# Covering the R69–F77 helix and its neighbour on a DUF86 domain-containing protein

## The surface and the binder laid over it

The target was a DUF86 domain-containing protein from Flavobacteriales. The binder covered a helical face of it with two characters. F45, M74, F77, I78, F89 and V90 made a greasy patch, and around it lay charged and polar residues: R69, K72 and R75 on the basic side, E81, E92 and E96 on the acidic side, with N67, S73, N76, T93 and T97 between them.

Everything below, structures and binding effects alike, was computed; the effects are plausible, but they are predictions and not measurements.

Target sequence: MKNNTKIFLLHILESIEKLEEITATTSKNQFLENWIIQDAILKNFIVIGEAVANIDEEIKQKYSSVNWRGAKSMRNFIVHEYFSVDLNFVWETILETIPSFKKDLSTIIKDFD

The starting design was an 88-residue minibinder. Its helix 4 did most of the covering, with W80 on the greasy patch, F83 beside N67, G70, A71, T97 and F101, and N76 near the target's own S73 and N76. On helix 1, R8 and R12 both formed salt bridges with the target's E92.

Starting design: SEEEEEERKRRRRRTLVKALRRAARKDPEKAAAVAAAIEALDASPPGDPDTLKYVASVLERAFGDDDDDDDDPDLNQIQWMAFVLLSR

Computed backbone of the complex, before any changes:
């Protein structure tokens, strides 16, 4: 049970690292103009939110300061409203939210070790 | 620029208020929380950090139990915006 949660946490971190790789080599303007980059970033947002949905509720309650709901809702909006997604807001999410989310999840993973 | 940043803050507020109003029409039990959030947003400058933290906390309490409404785009937009607004 707890081992499955660790696997999903590692999947989230892997997707975050892919987002970091993309943004390290891509400007905001390139992202806004390039559908391949857009799909790569959005796919990783979907993977993050889907993995969050599979984390045990007991763990989410223990680490309730992490915004699990927001990450799941991010994926849900993208899946259902893909062509309505505000790409500026996607870029803002990567810059303003993903780093603190990564830090929170890294802390949780250390607690499993 | 400062002008572009202020316009971005106003646009985010408008988007959030519109989503909140649609959510309240769909779920009258949430109307008081939505009204409080809109009132706080209207009473402060766009992007005020203390107001946004208050609004995000109100929304988490009001909408956090709606795990089964994963196909409601207004709720998902509200929760995603709260995710961004509560972080740095």
């Amino acid at each position: 049970m707890k081992n499955n949660t660790k696997i999903f946490l590692l999947h989230i971190l892997e997707s975050i690292e892919k987002l970091e790789e993309i943004t390290a080599t891509t400007s905001k303007n390139q992202f806004l103009e390039n559908w391949i980059i857009q799909d790569a970033i959005l796919k990783n947002f979907i993977v993050i939110g889907e993995a969050v949905a599979n984390i045990d509720e007991e763990i989410k309650q223990k680490y309730s300061s992490v915004n699990w709901r927001g990450a799941k809702s991010m994926r849900n909006f993208i899946v259902h409203e893909y062509f309505s997604v505000d790409l500026n807001f996607v870029w803002e999410t990567i810059l303003e939210t993903i780093p603190s989310f990564k830090k929170d999840l890294s802390t949780i993973i250390k607690d499993f070790d | 620029s400062e002008e572009e940043e202020e316009e971005r803050k106003r646009r985010r507020r408008r988007t959030l208020v519109k989503a909140l109003r649609r959510a309240a029409r769909k779920d009258p039990e949430k109307a008081a929380a939505v009204a409080a959030a809109i009132e706080a947003l209207d009473a402060s400058p766009p992007g005020d950090p203390d107001t946004l933290k208050y609004v995000a906390s109100v929304l988490e309490r009001a909408f956090g139990d709606d795990d089964d409404d994963d196909d409601d785009p207004d709720l998902n937009q509200i929760q995603w915006m709260a995710f961004v607004l509560l972080s740095r």

## The helix 1 edge

The first variant carried R8T and R25K. It ranked level with the starting design, which stayed the running best. R8 gave up its salt bridge with the target's E92, and T8 found no steady partner. Position 25 touched nothing before or after. R12 still paired with E92, which may be why losing R8's charge cost so little.

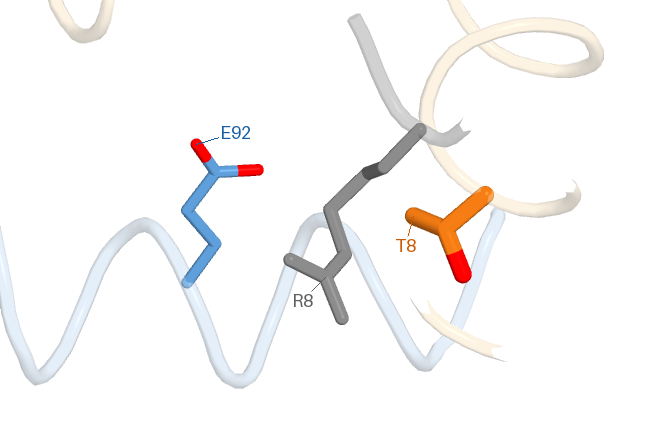
R8T on the binder, in orange over the old side chain in gray, with the target's E92 in blue. Only one of the repeated predictions is pictured each time, with dashes for its possible hydrogen bonds; some don't hold up in repeat predictions, and the text doesn't count them.

## The helix 4 face

The next variant combined N76D and V84D, and it ranked far worse; the running best was unchanged. In the starting design, N76 packed against the target's S73, N76 and F77, while V84 lay on F89 and T93. The model found no binding arrangement it could trust for the variant, so its new contacts cannot be read. An acid at 84 probably suited the apolar ring of F89 poorly, though the two replacements were not separated.

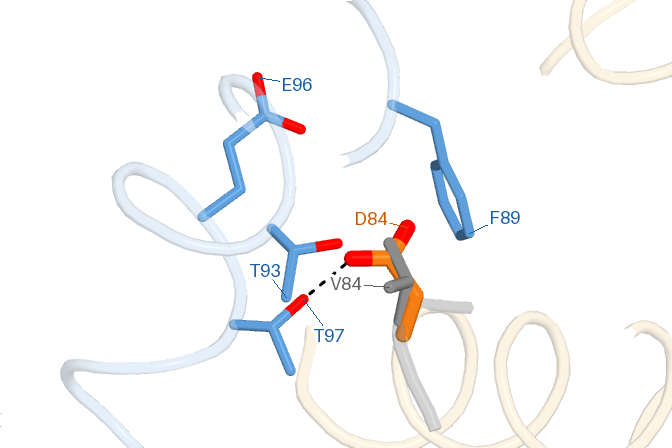
V84D on the binder, with the target's F89, T93, E96 and T97.

W80I, V84I and S87I were tried together. This variant was predicted to diminish binding by a wide margin and was not kept. W80 had covered F45, M74, F77, I78, F89 and V90 and hydrogen-bonded to T93, while S87 had hydrogen-bonded to T97 and to the backbone of E96. Again no reliable pose emerged. Isoleucine is greasy, but it is smaller than tryptophan and cannot hydrogen-bond through its side chain, which may have mattered most at 80.

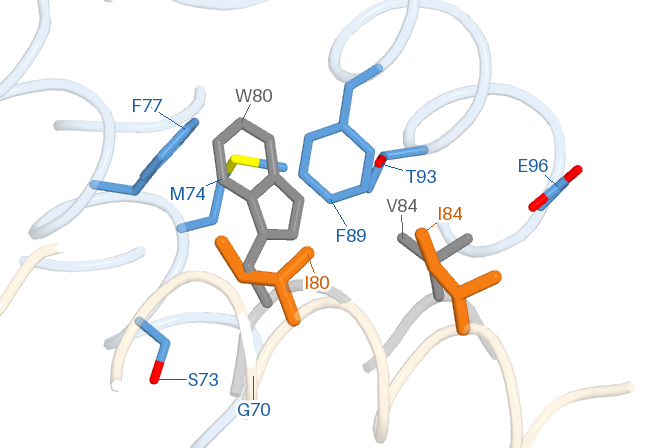
W80I and V84I on the binder, with the target's G70, S73, M74, F77, F89, T93 and E96.

Another variant brought in E60L, F83L and S87G. It underperformed the running best in silico and was set aside. L83 kept N67, G70 and T97 but lost A71 and F101, and G87 lost the serine's hydrogen bonds. W80 also lost its contact with F45, although V84 gained one with E96. Position 60, on helix 3, had only a marginal contact with R69 to lose. The smaller, non-aromatic side chain at 83 probably covered less of the target, but the loss cannot be assigned to it alone.

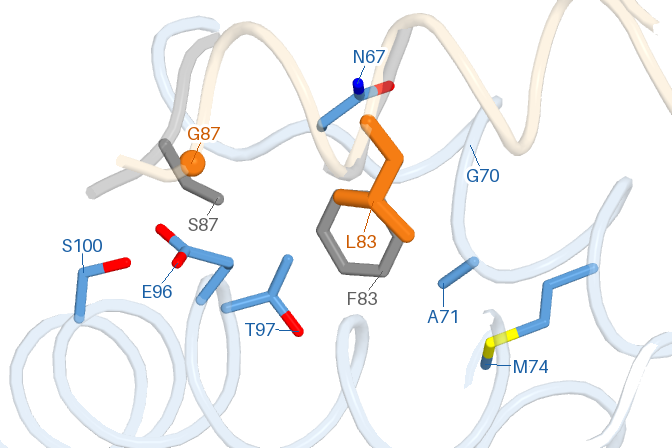
F83L and S87G on the binder, with the target's N67, G70, A71, M74, E96, T97 and S100.

N76Y, W80V and S87N came next, and the variant ranked worse, leaving the starting design in place. Y76 reached H80 with a hydrogen bond but let go of S73. V80 kept M74, F77 and F89 while losing F45, I78, V90 and the hydrogen bond to T93. N87 had no steady contact. The whole binder shifted in the model, bringing R11 into a salt bridge with E92 and costing M81 its contact with F89. Valine's smaller bulk at 80 may explain part of the drop.

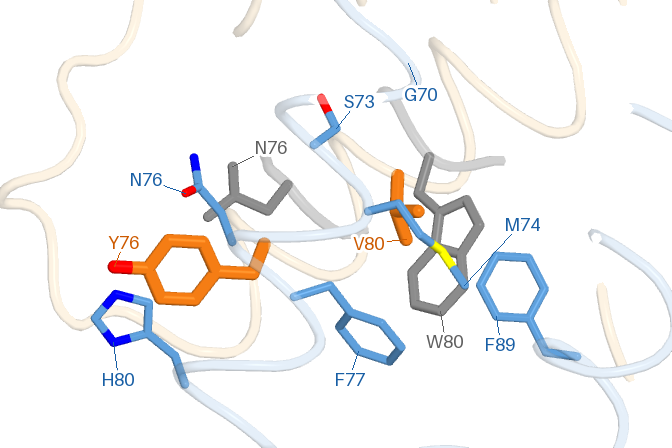
W80V and N76Y on the binder, with the target's G70, S73, M74, N76, F77, H80 and F89.

The following variant paired P73A with F83W. It outperformed the starting design in silico and became the running best. A73, at the start of helix 4, still touched F77 and E81. W83 held every contact of the phenylalanine and added M74. Q79 gained a hydrogen bond to S73, while S87 lost those to E96 and T97. The larger aromatic surface at 83 is a likely contributor, though P73A was never tested apart from it.

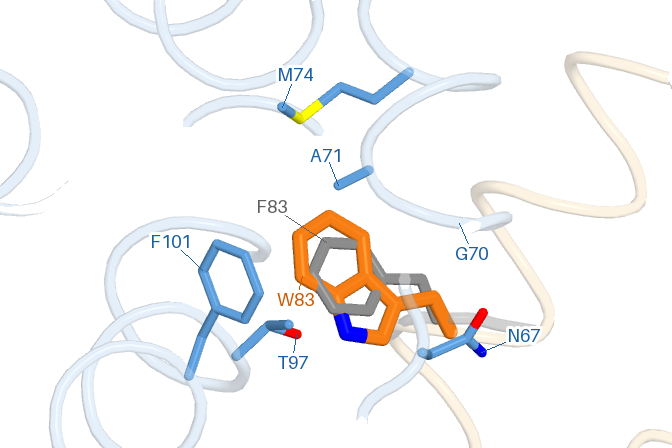
F83W on the binder, with the target's N67, G70, A71, M74, T97 and F101.

## Around helix 4: helix 1, helix 3 and the chain's end

On that new background, R8S, Q79L and L86Q were combined. The variant was predicted to boost binding strongly, and all three replacements were carried forward. R8 had paired with E92 but also sat near the like-charged K28 of the target; S8 only grazed N88. L79 stayed against R69 without the glutamine's hydrogen bond to S73. Q86 gained a hydrogen bond to N67, where leucine had no steady contact. In the loop before helix 4, D68 formed a salt bridge with K72, and the backbone of D66 hydrogen-bonded to R69. Relief of the repulsion near K28 may have helped, but no single replacement can take the credit.

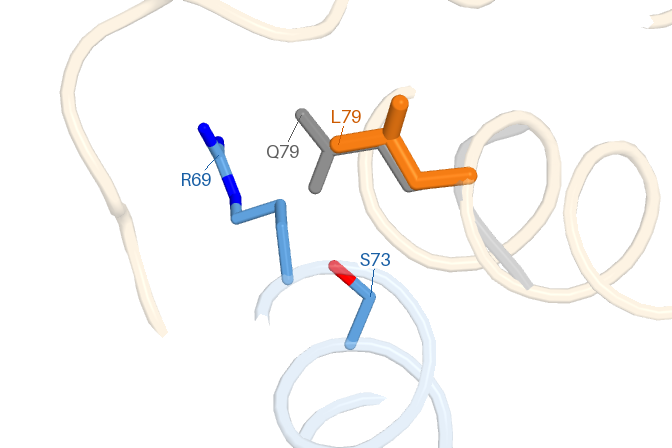
Q79L on the binder, with the target's R69 and S73.

K9H, E60L and R88Q followed. This variant ranked better again and became the running best. The contacts do not explain why: position 9 touched nothing before or after, L60 gave up a hydrogen bond to N67 for a glancing contact, and Q88 lost the arginine's salt bridge with E92, ending near E96.

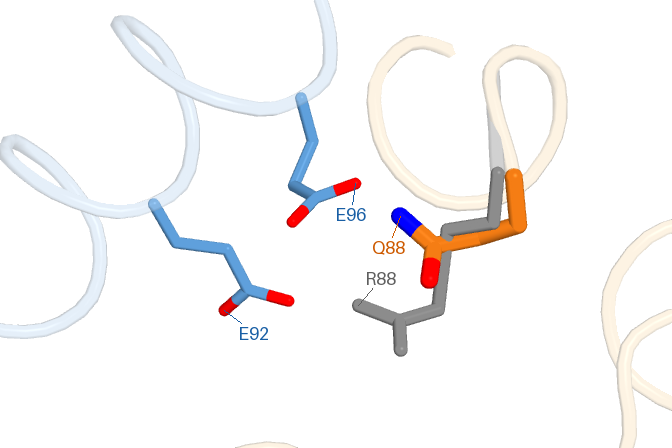
R88Q on the binder, with the target's E92 and E96.

## Helix 4 and the loop before it

F63P, A73Y and W83R were then introduced together. The variant ranked far worse and was dropped. W83 had been lying on N67, G70, A71, M74, T97 and F101, and A73 on F77 and E81; F63, on helix 3, barely met R69. No trustworthy pose came back. Proline tends to disrupt helices, so F63P may have harmed the binder itself, but the other replacements could equally be to blame.

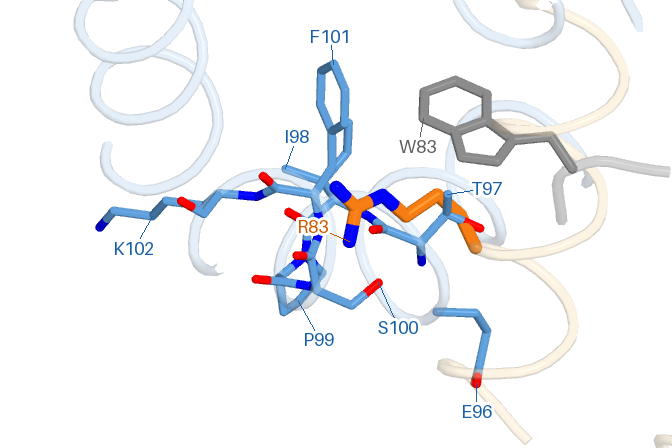
W83R on the binder, laid onto the earlier design's pose, with the target's E96, T97, I98, P99, S100, F101 and K102.

E6R, A36E and L75V made up another variant. It neither gained nor lost noticeably in rank, and the running best stood. Positions 6 and 36 had no steady contact before or after, and V75 grazed R69 just as leucine had. Elsewhere R11 gained a salt bridge with E92 and D71 a hydrogen bond to H80, while D70 lost its salt bridge with R75 and D68 its hydrogen bond to the target's N76. Those polar exchanges may roughly have cancelled.

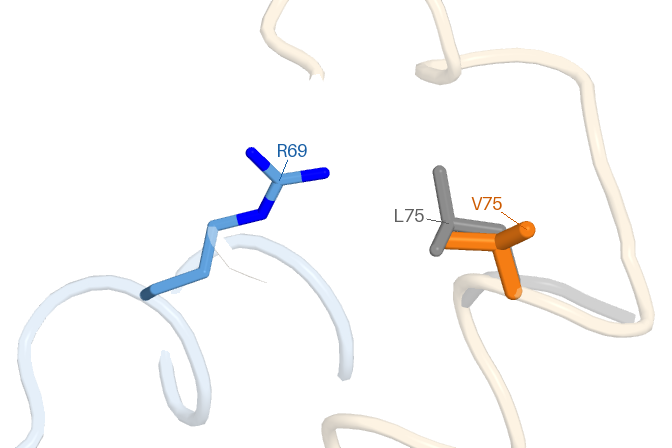
L75V on the binder, with the target's R69.

N76D returned, this time with W80R. The variant was predicted to diminish binding severely and went no further. The binder's N76 had hydrogen-bonded to the target's S73 and N76, and W80 had kept its broad contact with the greasy patch. No dependable pose was found. A positive charge is a poor match for so apolar a surface, which probably counted against R80.

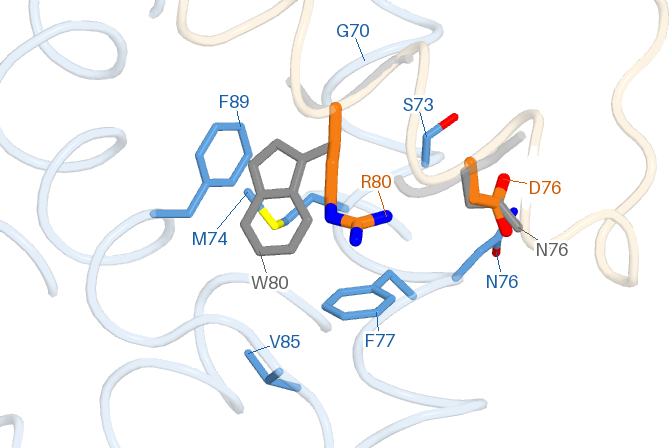
W80R and N76D on the binder, with the target's G70, S73, M74, N76, F77, V85 and F89.

L60E and L79Q reversed two earlier replacements. The variant ranked worse than the running best, which was retained. E60 recovered its hydrogen bond to N67 and Q79 its hydrogen bond to S73, but the binder's N76 lost its own bond to S73, D68 its bond to the target's N76, and D70 its contact with H80. The regained polar contacts may not have made up for those lost.

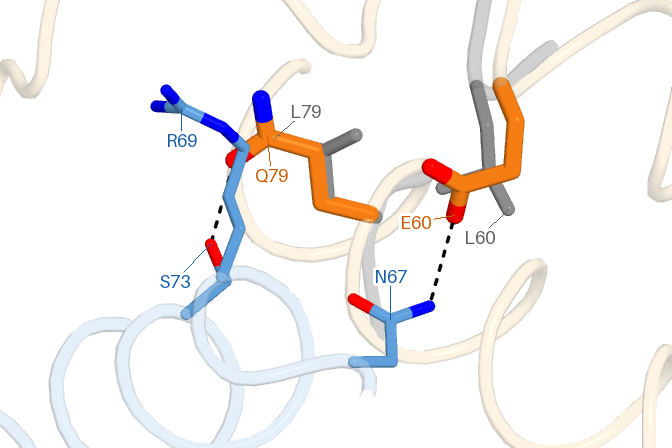
L79Q and L60E on the binder, with the target's N67, R69 and S73.

D66Q, A73Y and W83Q were combined next, and the variant underperformed in silico by a large margin. The running best stayed. Q66 kept its backbone hydrogen bond to R69, and Y73 added H80 to its contacts. Q83, however, held only N67 and G70, losing A71, M74, T97 and F101. A smaller, polar side chain likely served that surface less well than tryptophan.

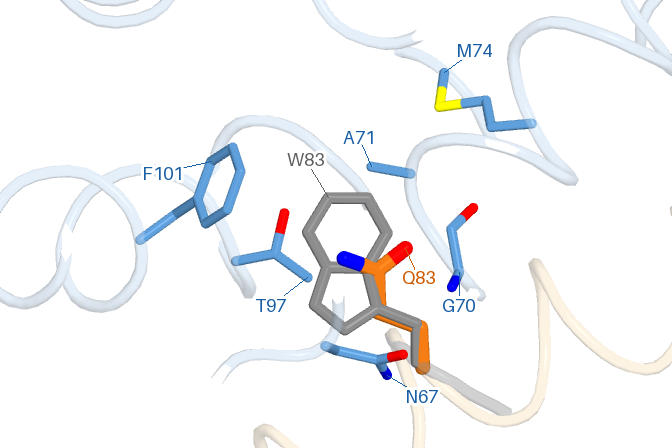
W83Q on the binder, with the target's N67, G70, A71, M74, T97 and F101.

R12I, N76D and S87A formed the next variant. It ranked worse and was not adopted. I12 still touched F89 but lost the salt bridge with E92. D76 kept S73 and F77 without the asparagine's hydrogen bonds, and A87 still met T97. D70 also lost its salt bridge with R75. Losing the charge pairing at 12 may have contributed.

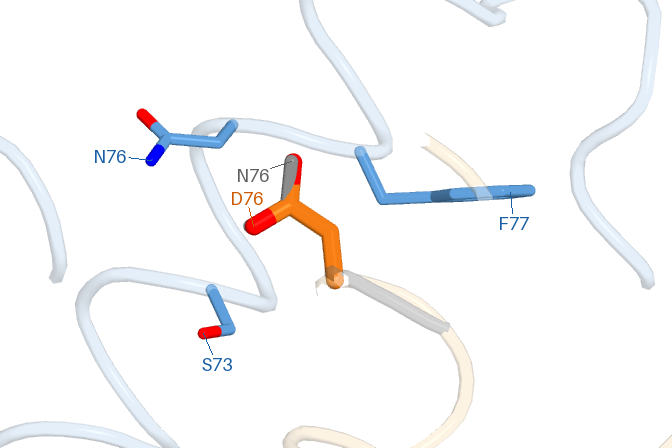
N76D on the binder, with the target's S73, N76 and F77.

N76E was then joined by Q86K and S87D. The variant ranked far worse, and the running best was kept. E76 gained a salt bridge with R69 and held its neighbours, and D87 remained against T97, but K86 lost the hydrogen bond to N67. G64 and D68 lost hydrogen bonds to R69 and the target's N76. The new acid at 87 lay in an area that already held the target's E96, so repulsion is one possible cause.

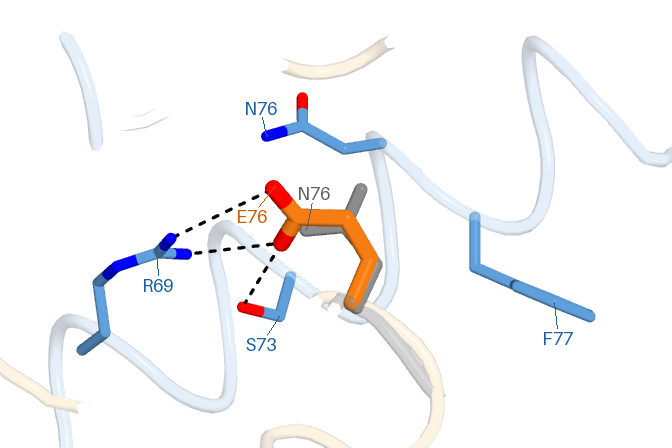
N76E on the binder, with the target's R69, S73, N76 and F77.

D71N and Q88E were tried together. The variant ranked on a par with the running best and did not replace it. N71 turned a packing contact with H80 into a hydrogen bond, while E88 sat close to the like-charged E96. A small gain and a small penalty may have offset each other.

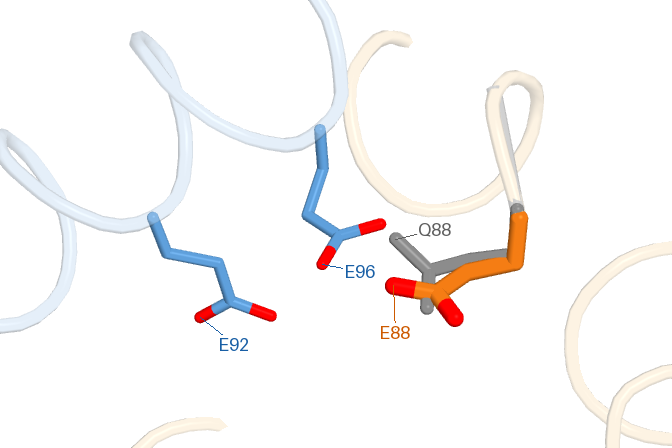
Q88E on the binder, with the target's E92 and E96.

The overall best was therefore the design that had taken on K9H, E60L and R88Q, on top of R8S, Q79L and L86Q, and P73A and F83W before them. It ranked far better than the starting design, with a confidently predicted interface.

Final design: SEEEEEESHRRRRRTLVKALRRAARKDPEKAAAVAAAIEALDASPPGDPDTLKYVASVLLRAFGDDDDDDDDADLNQILWMAWVLQSQ

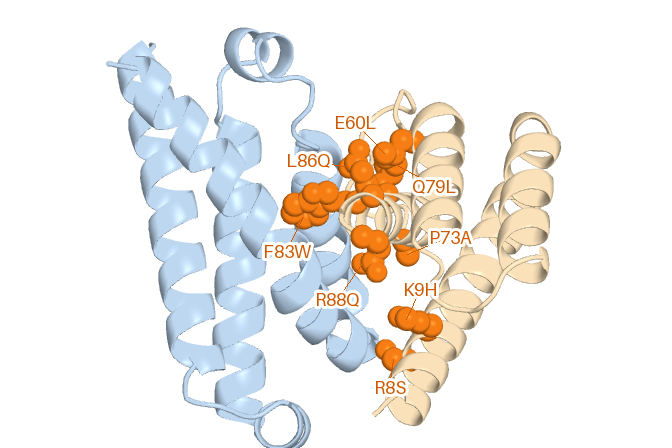
The whole final complex, with the target in pale blue, the binder in pale orange and the side chains that differ from the start as orange spheres.

## What this target wants from a binder

The predictions favored a broad aromatic residue at 80, over F45, M74, F77, I78, F89 and V90. Valine, isoleucine and arginine there all came with losses, though always alongside other replacements. Position 83 likewise favored a large aromatic: tryptophan arrived with a gain, while leucine, glutamine and arginine appeared only in weaker variants.

At 76, asparagine suited the polar stretch around the target's S73 and N76; aspartate, glutamate and tyrosine never accompanied an improvement. Valine at 84 was best left greasy and modest in size, and alanine at 73 was a safer choice than tyrosine. Leucine at 60 and 79 looked better as a pair than glutamate and glutamine, despite fewer direct hydrogen bonds. Glutamine at 86 could reach N67.

Charge paid where it met its opposite: R12 with E92, and the loop acids D68 and D70 with K72 and R75. The arginine at 8 was dispensable. Serine at 87 remains uncertain, since its hydrogen bonds vanished in a variant that improved, yet every replacement there sat in a weaker one. What the predictions advise against is charge on the greasy patch, small or polar side chains at 80 and 83, and judging a change by its count of polar contacts alone.